The target was an ankyrin repeat domain-containing protein from Actinomycetes.

Target sequence: MNESDLSELRERAKHGEEGALDELIELAAEQGNIDELRRLADRGNSTATDQLIELATEQGNIDELRRLASRGNSTATDQLIELAAEQGNIDELRRLADRGNTTAADQLIELATEQGNMDELRRLANGGNTTAAEQLIELTAE

Starting minibinder sequence: MIKIQRKYLKSKIATQLKRYIVKLILKLRRLFLKLSVAKRKGGSGEIEAEIEELEEEIEETEEELEEAEEALEAVEAL

All structures and changes in binding described here were computed for each variant rather than measured.

## Variant 1: position 29

Substituting R to K at position 29 of the binder was predicted to improve binding, and this variant became the current lead. Both side chains, projecting from the first helix, lay against target D50 and formed a salt bridge with it, so the local contacts did not explain the gain. Farther away, binder Q5 acquired a hydrogen bond to target E138.

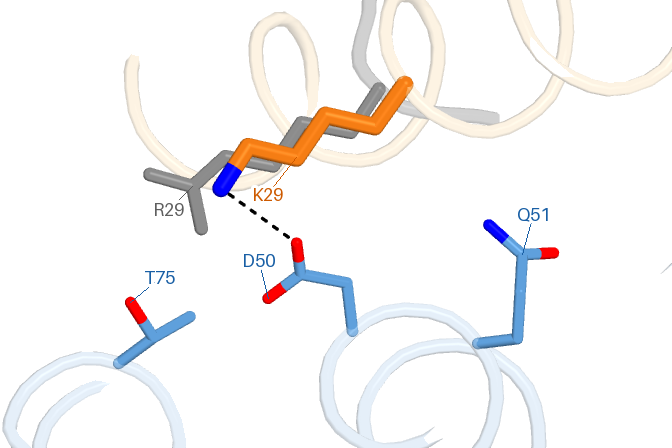
R to K at binder position 29, with the old side chain in gray, the new one in orange, and target D50, Q51 and T75 in blue. Throughout, dashed lines are the polar contacts of just the one model drawn; only those that persist from model to model count as bonds in the text.

## Variant 2: positions 26 and 29

With L to F at position 26 and K to R at position 29, the modelled interface deteriorated. The phenylalanine kept leucine's contacts with target T75 and Q79 and also reached I53 and E54, while the arginine still paired with D50. However, binder I4 and Q5 lost their contacts with target E134 and E138, respectively. Reversing the previous substitution could account for the decline, so the ring's own effect remained uncertain. Neither change was retained.

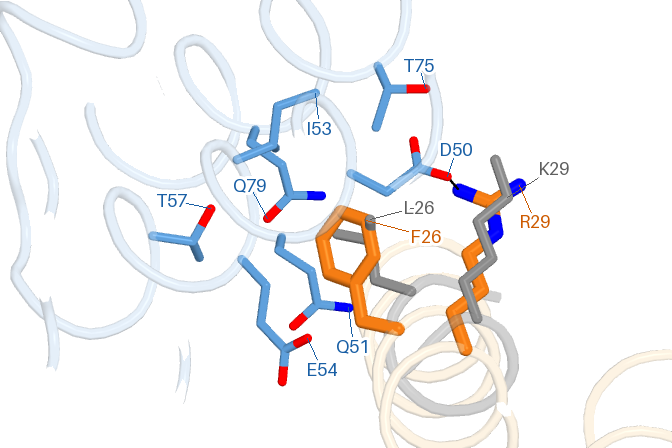
L to F at position 26 and K to R at position 29, with target D50, I53, E54, T75 and Q79.

## Variant 3: positions 2 and 36

Combining I to S at position 2 with S to R at position 36 increased predicted affinity, and both entered the current lead. In the binder's N-terminal loop, where isoleucine had lacked a stable partner, serine hydrogen-bonded to target E138. In the first helix, arginine turned a marginal contact with target D22 into a salt bridge, although binder K23 lost its bridge to target E82. Each new residue offered a polar group to a carboxylate, and either or both could have supplied the benefit.

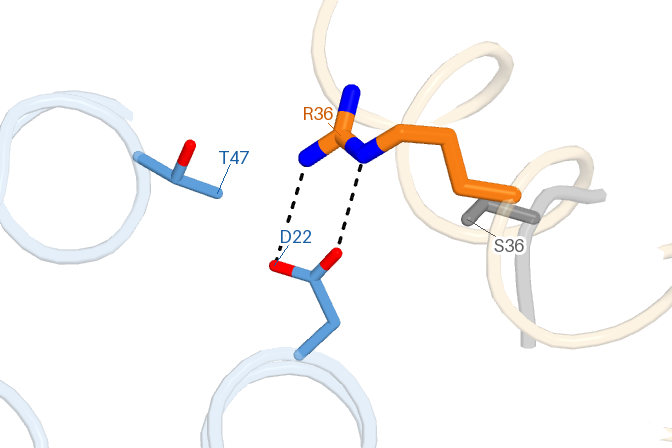
S to R at position 36, beside target D22 and T47.

## Variant 4: position 8

Changing Y to F at position 8 left the modelled interaction essentially unchanged, and tyrosine was kept. Both rings rested against target E110 and Q135, with phenylalanine also touching I109. This suggested that the tyrosine hydroxyl contributed little on balance near the start of the helix.

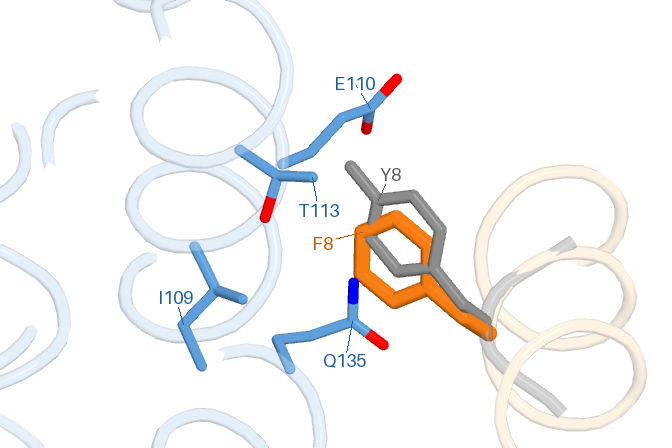
Y to F at position 8, with target I109, E110, T113 and Q135.

## Variant 5: position 33

The substitution of L to Y at position 33 was computed to be strongly unfavorable and was not carried forward. In the current lead, this leucine nestled among target D22, I25, E26, T47 and Q51. With tyrosine, the binder could not be placed reliably on the target, so its contacts were unknown. A long, rigid ring probably exceeded the space that leucine had filled.

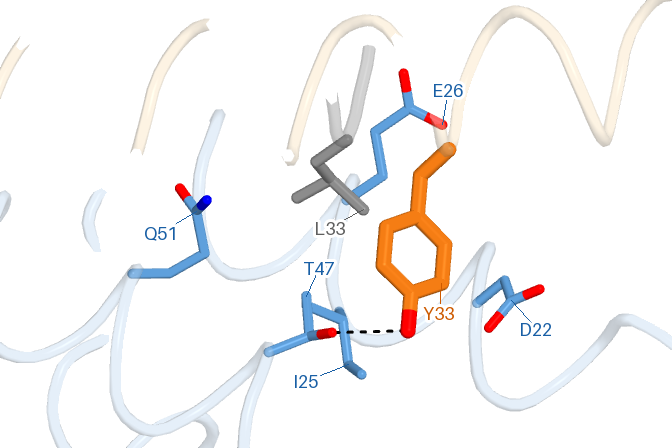
L to Y at position 33, among target D22, I25, E26, T47 and Q51.

## Variant 6: position 30

Predicted affinity held steady after R to K at position 30, so the current lead kept its arginine. That residue formed salt bridges with target E54 and E58, whereas lysine bridged only to E54 while also leaning against Q51. Binder K23 regained its pairing with target E82. Either basic side chain appeared adequate opposite this acidic patch.

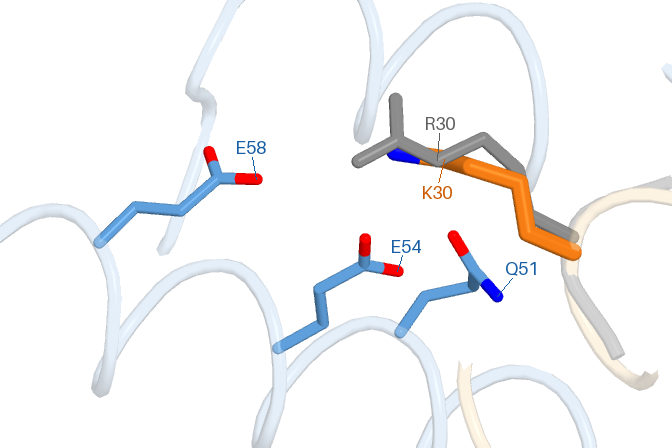
R to K at position 30, facing target Q51, E54 and E58.

## Variant 7: position 34

Introducing K to G at position 34 made no appreciable difference to the modelled interface and was not adopted. The lysine had lain against target E26, which glycine only grazed, and the salt bridge between binder K23 and target E82 reappeared. Although glycine removes the side chain and generally destabilizes helices, it was tolerated, implying a minor role for this lysine.

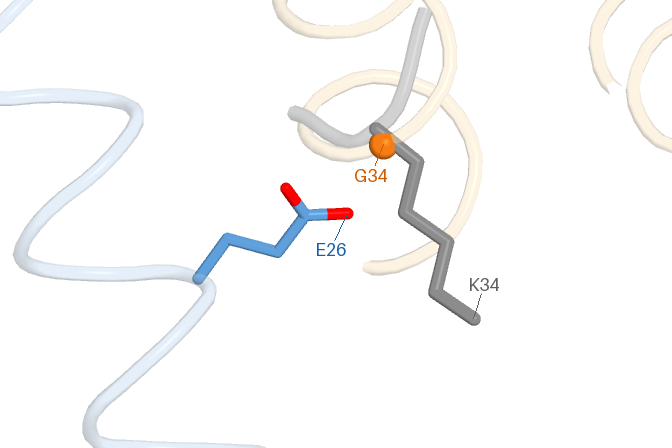
K to G at position 34, next to target E26.

## Variant 8: positions 30 and 40

Together, R to M at position 30 and R to K at position 40 made the modelled interaction much weaker, and both were set aside. Methionine touched target Q51 but gave up the salt bridges to E54 and E58. At position 40, lysine preserved the contact with target G19 and added packing and a salt bridge with E18. Losing the positive charge at position 30 seemed the likelier cause, since lysine had been tolerated there, but neither substitution was examined alone.

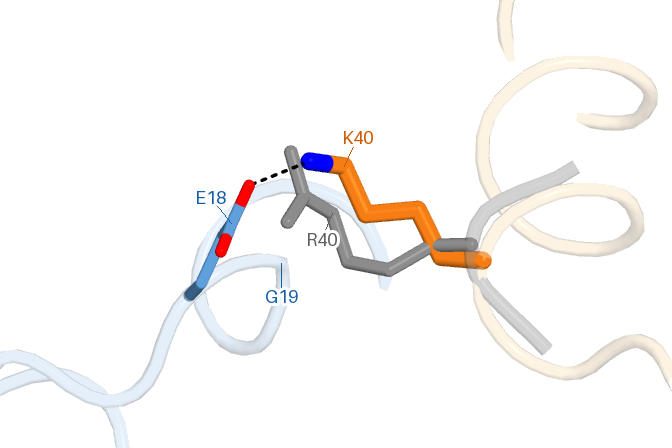
R to K at position 40, with target E18 and G19.

## Variant 9: positions 26 and 37

Pairing L to E at position 26 with V to A at position 37 was predicted to impair binding severely, leaving the current lead in place. The leucine had contacted target T75 and Q79, and the valine target D22, E23 and E26, but the variant had no dependable bound arrangement. A new carboxylate may have been repelled by the acidic surface, and alanine may have provided too little packing. The two effects could not be separated.

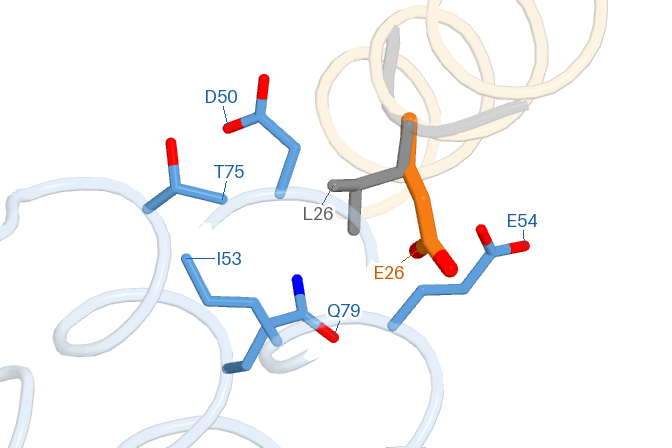
L to E at position 26, laid onto the earlier design's pose, with target D50, E54, T75 and Q79.

## Variant 10: position 33

Predicted affinity decreased sharply with L to K at position 33, and leucine stayed. Its contacts around target I25 and T47 gave way to a complex too uncertain to interpret. Although target D22 and E26 lay nearby, a positive charge was apparently no replacement for nonpolar packing. Together with the tyrosine result, this suggested a site sensitive to both shape and polarity.

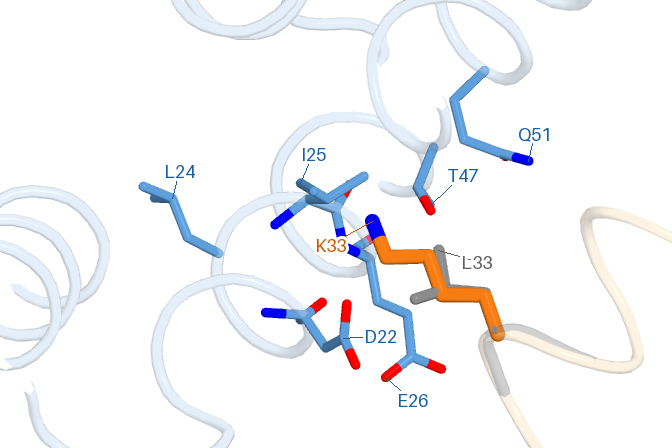
L to K at position 33, superimposed on the earlier design's pose, with target D22, I25, E26, T47 and Q51.

## Variant 11: positions 26 and 36

The combination of L to M at position 26 and R to W at position 36 was computed to be unfavorable and was dropped. Methionine still touched target T75 but exchanged Q79 for D50 and I53. Tryptophan lay against target D22 without being able to reproduce arginine's salt bridge, while binder R40 gained a hydrogen bond to the backbone of target E18. The lost charge pair, the shifted packing, or both may have been responsible.

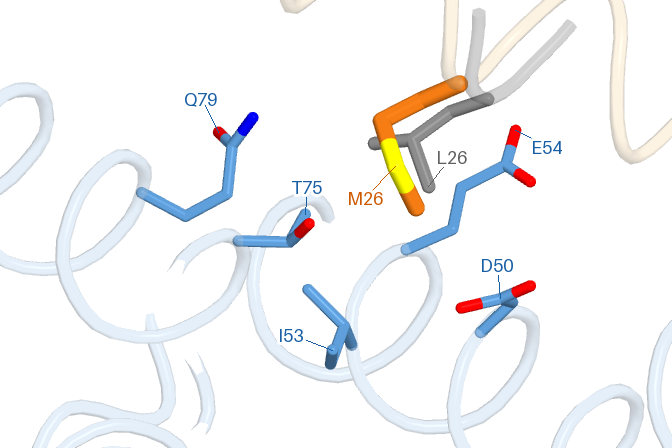
L to M at position 26, near target D50, I53, T75 and Q79.

## Variant 12: position 15

After T to Y at position 15, predicted binding was about the same, and the current lead retained threonine. The larger side chain settled against target T103 and Q107, which threonine had scarcely reached. One helical turn away, binder R19 traded its hydrogen bond to target Q107 for a salt bridge with E82. That rearrangement may have offset any benefit from the added packing.

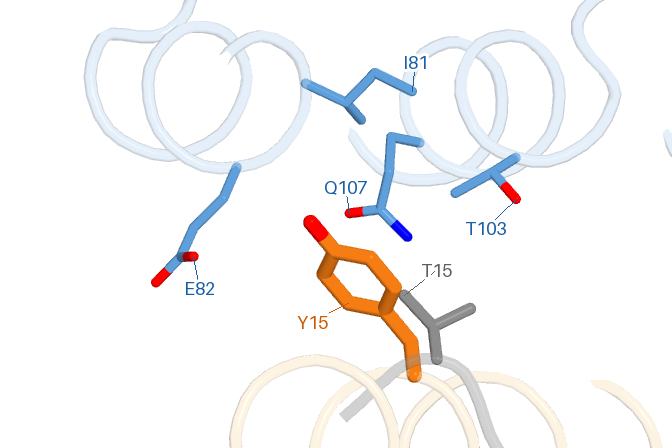
T to Y at position 15, with target I81, E82, T103 and Q107.

## Variant 13: position 19

The substitution of R to F at position 19 improved the modelled interface and was incorporated into the current lead. Arginine had touched target E82 and hydrogen-bonded to Q107, whereas phenylalanine spread across I81, E82, T103 and Q107. Binder K23 also recovered its salt bridge with target E82, and binder L26 came against target D50. The ring probably suited the nonpolar surface formed by I81 and the carbon atoms of its polar neighbors, despite the target's overall acidity.

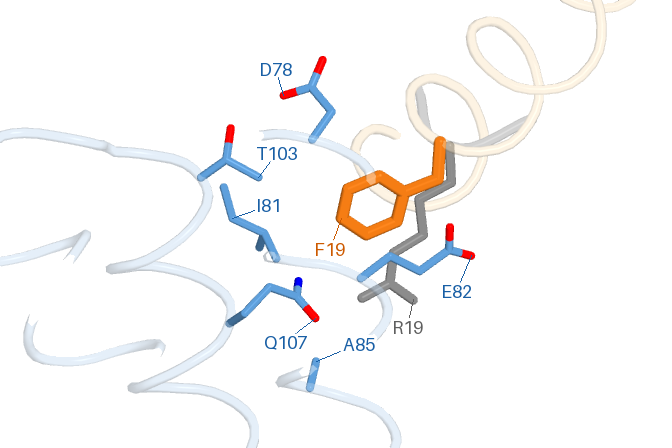
R to F at position 19, among target I81, E82, T103 and Q107.

## Variant 14: positions 5 and 29

Making Q to Y at position 5 alongside K to H at position 29 was computed to be neutral, and neither was kept. Tyrosine, like glutamine, made only glancing contact with target E138. Histidine replaced lysine's packing and salt bridge at target D50 with a hydrogen bond. A polar partner for D50 might therefore suffice, although compensation between the substitutions could not be excluded.

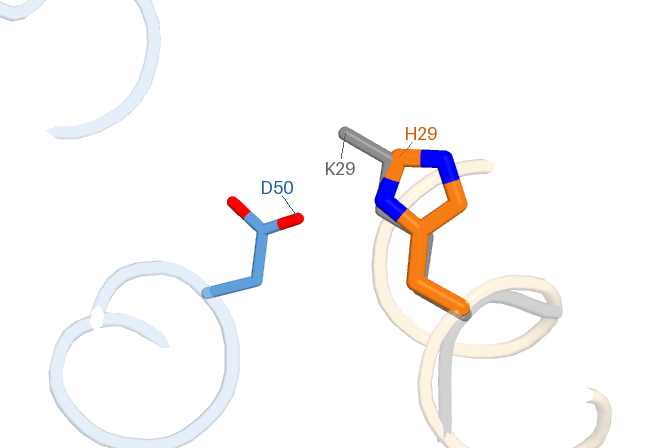
K to H at position 29, opposite target D50.

## Variant 15: position 4

Shortening I to A at position 4 had little effect on predicted affinity, and isoleucine remained. Its packing against target E134 and E138 largely disappeared with alanine. These contacts, at one end of the interface, therefore seemed dispensable.

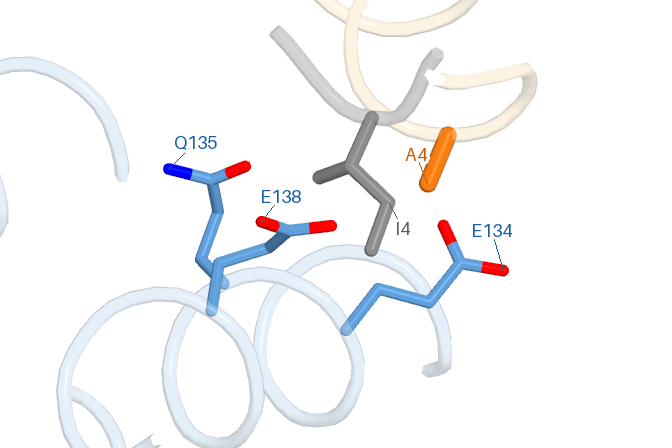
I to A at position 4, with target E134, Q135 and E138.

## Variant 16: position 12

With K to R at position 12, the modelled interaction became neither stronger nor weaker, and the current lead was unchanged. Each side chain ran alongside target E110 and formed a salt bridge with it. The glutamate appeared to accept an ammonium or a guanidinium group equally well.

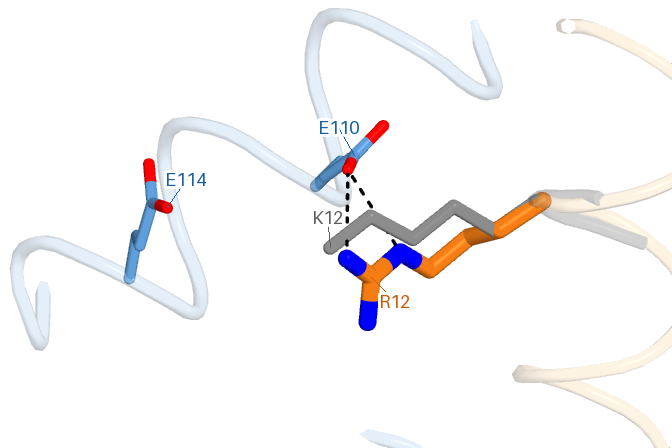
K to R at position 12, beside target E110 and E114.

## Variant 17: positions 19 and 33

When F to W at position 19 accompanied L to I at position 33, predicted affinity decreased, and the pair was not retained. Tryptophan maintained contact with target I81, E82 and Q107 but lost T103. Isoleucine kept target E26, T47 and Q51 but no longer reached D22 or I25, and binder R30 switched its salt bridge from target E54 to E26. The larger ring and the branch closer to the backbone may each have fitted less well, but their individual costs were unresolved.

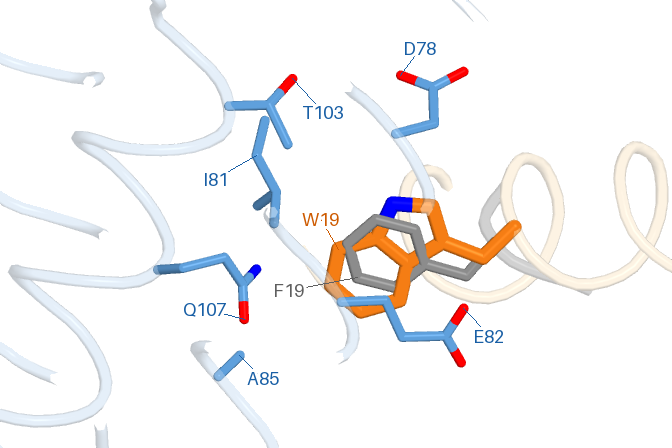
F to W at position 19, with target I81, E82, T103 and Q107.

## Variant 18: position 7

Exchanging K to R at position 7 did not noticeably alter predicted binding, so lysine was kept. Both residues formed a salt bridge with target E134. As at position 12, the two basic side chains seemed interchangeable.

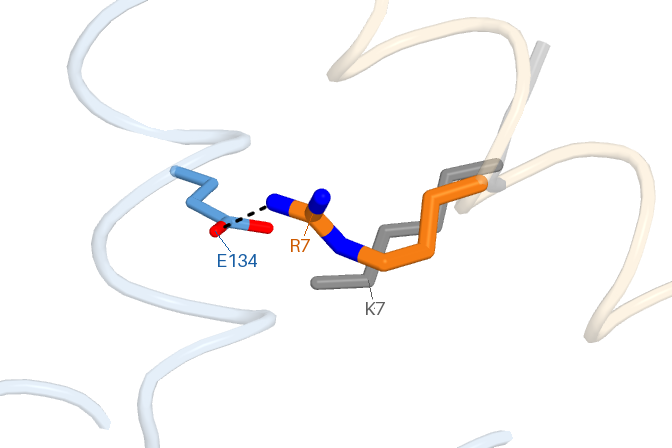
K to R at position 7, facing target E134.

## Variant 19: position 23

On substitution of K to E at position 23, the modelled interface deteriorated greatly, and the current lead stood. Lysine had formed a salt bridge with target E82, whereas the glutamate variant yielded no trustworthy binding geometry. That bridge had come and gone in earlier variants without comparable effects, so repulsion between like charges was a more plausible explanation than its loss alone.

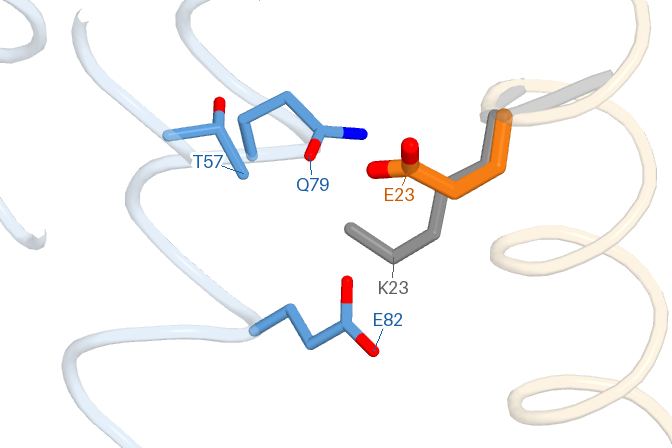
K to E at position 23, placed on the earlier design's pose, with target T57, Q79 and E82.

## The final design and the target's preferences

The best design overall was variant 13, whose modelled interface was confidently predicted and much improved over the start. It carried I to S at position 2, R to F at position 19, R to K at position 29 and S to R at position 36.

Final minibinder sequence: MSKIQRKYLKSKIATQLKFYIVKLILKLKRLFLKLRVAKRKGGSGEIEAEIEELEEEIEETEEELEEAEEALEAVEAL

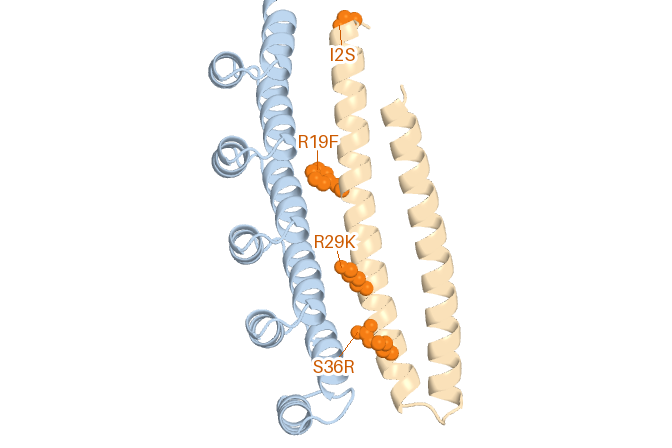
The whole final complex, with the target in pale blue, the binder in pale orange, and side chains that differ from the start as orange spheres.

The predictions favored a long binder helix that combined nonpolar anchors with basic side chains along the target's acidic face. The clearest anchors were binder F19, against target I81 and T103, and binder L33, against target I25 and T47. Binder L26 and V37 added packing, although they were altered only in paired substitutions, which left their individual importance uncertain.

Around these anchors, the favored design paired binder K7, K12, K23, K29, R30, R36 and R40 with target E134, E110, E82, D50, E54, D22 and E18, respectively. Lysine and arginine served equally at positions 7, 12 and 30, while lysine was preferred to arginine at 29. Binder R36 was beneficial in combination with S2, which hydrogen-bonded to target E138. Positions 4, 8, 15 and 34 tolerated the substitutions examined.

The predictions argued most directly against tyrosine or lysine at position 33 and glutamate at position 23. Paired substitutions further cautioned against removing the positive charge at 30 or 36, placing an acid at 26, or assuming that tryptophan at 19 and isoleucine at 33 would be equivalent replacements. Overall, predicted binding was strongest with positive charges facing the target's carboxylates and closely fitting hydrophobic side chains on the patches between them.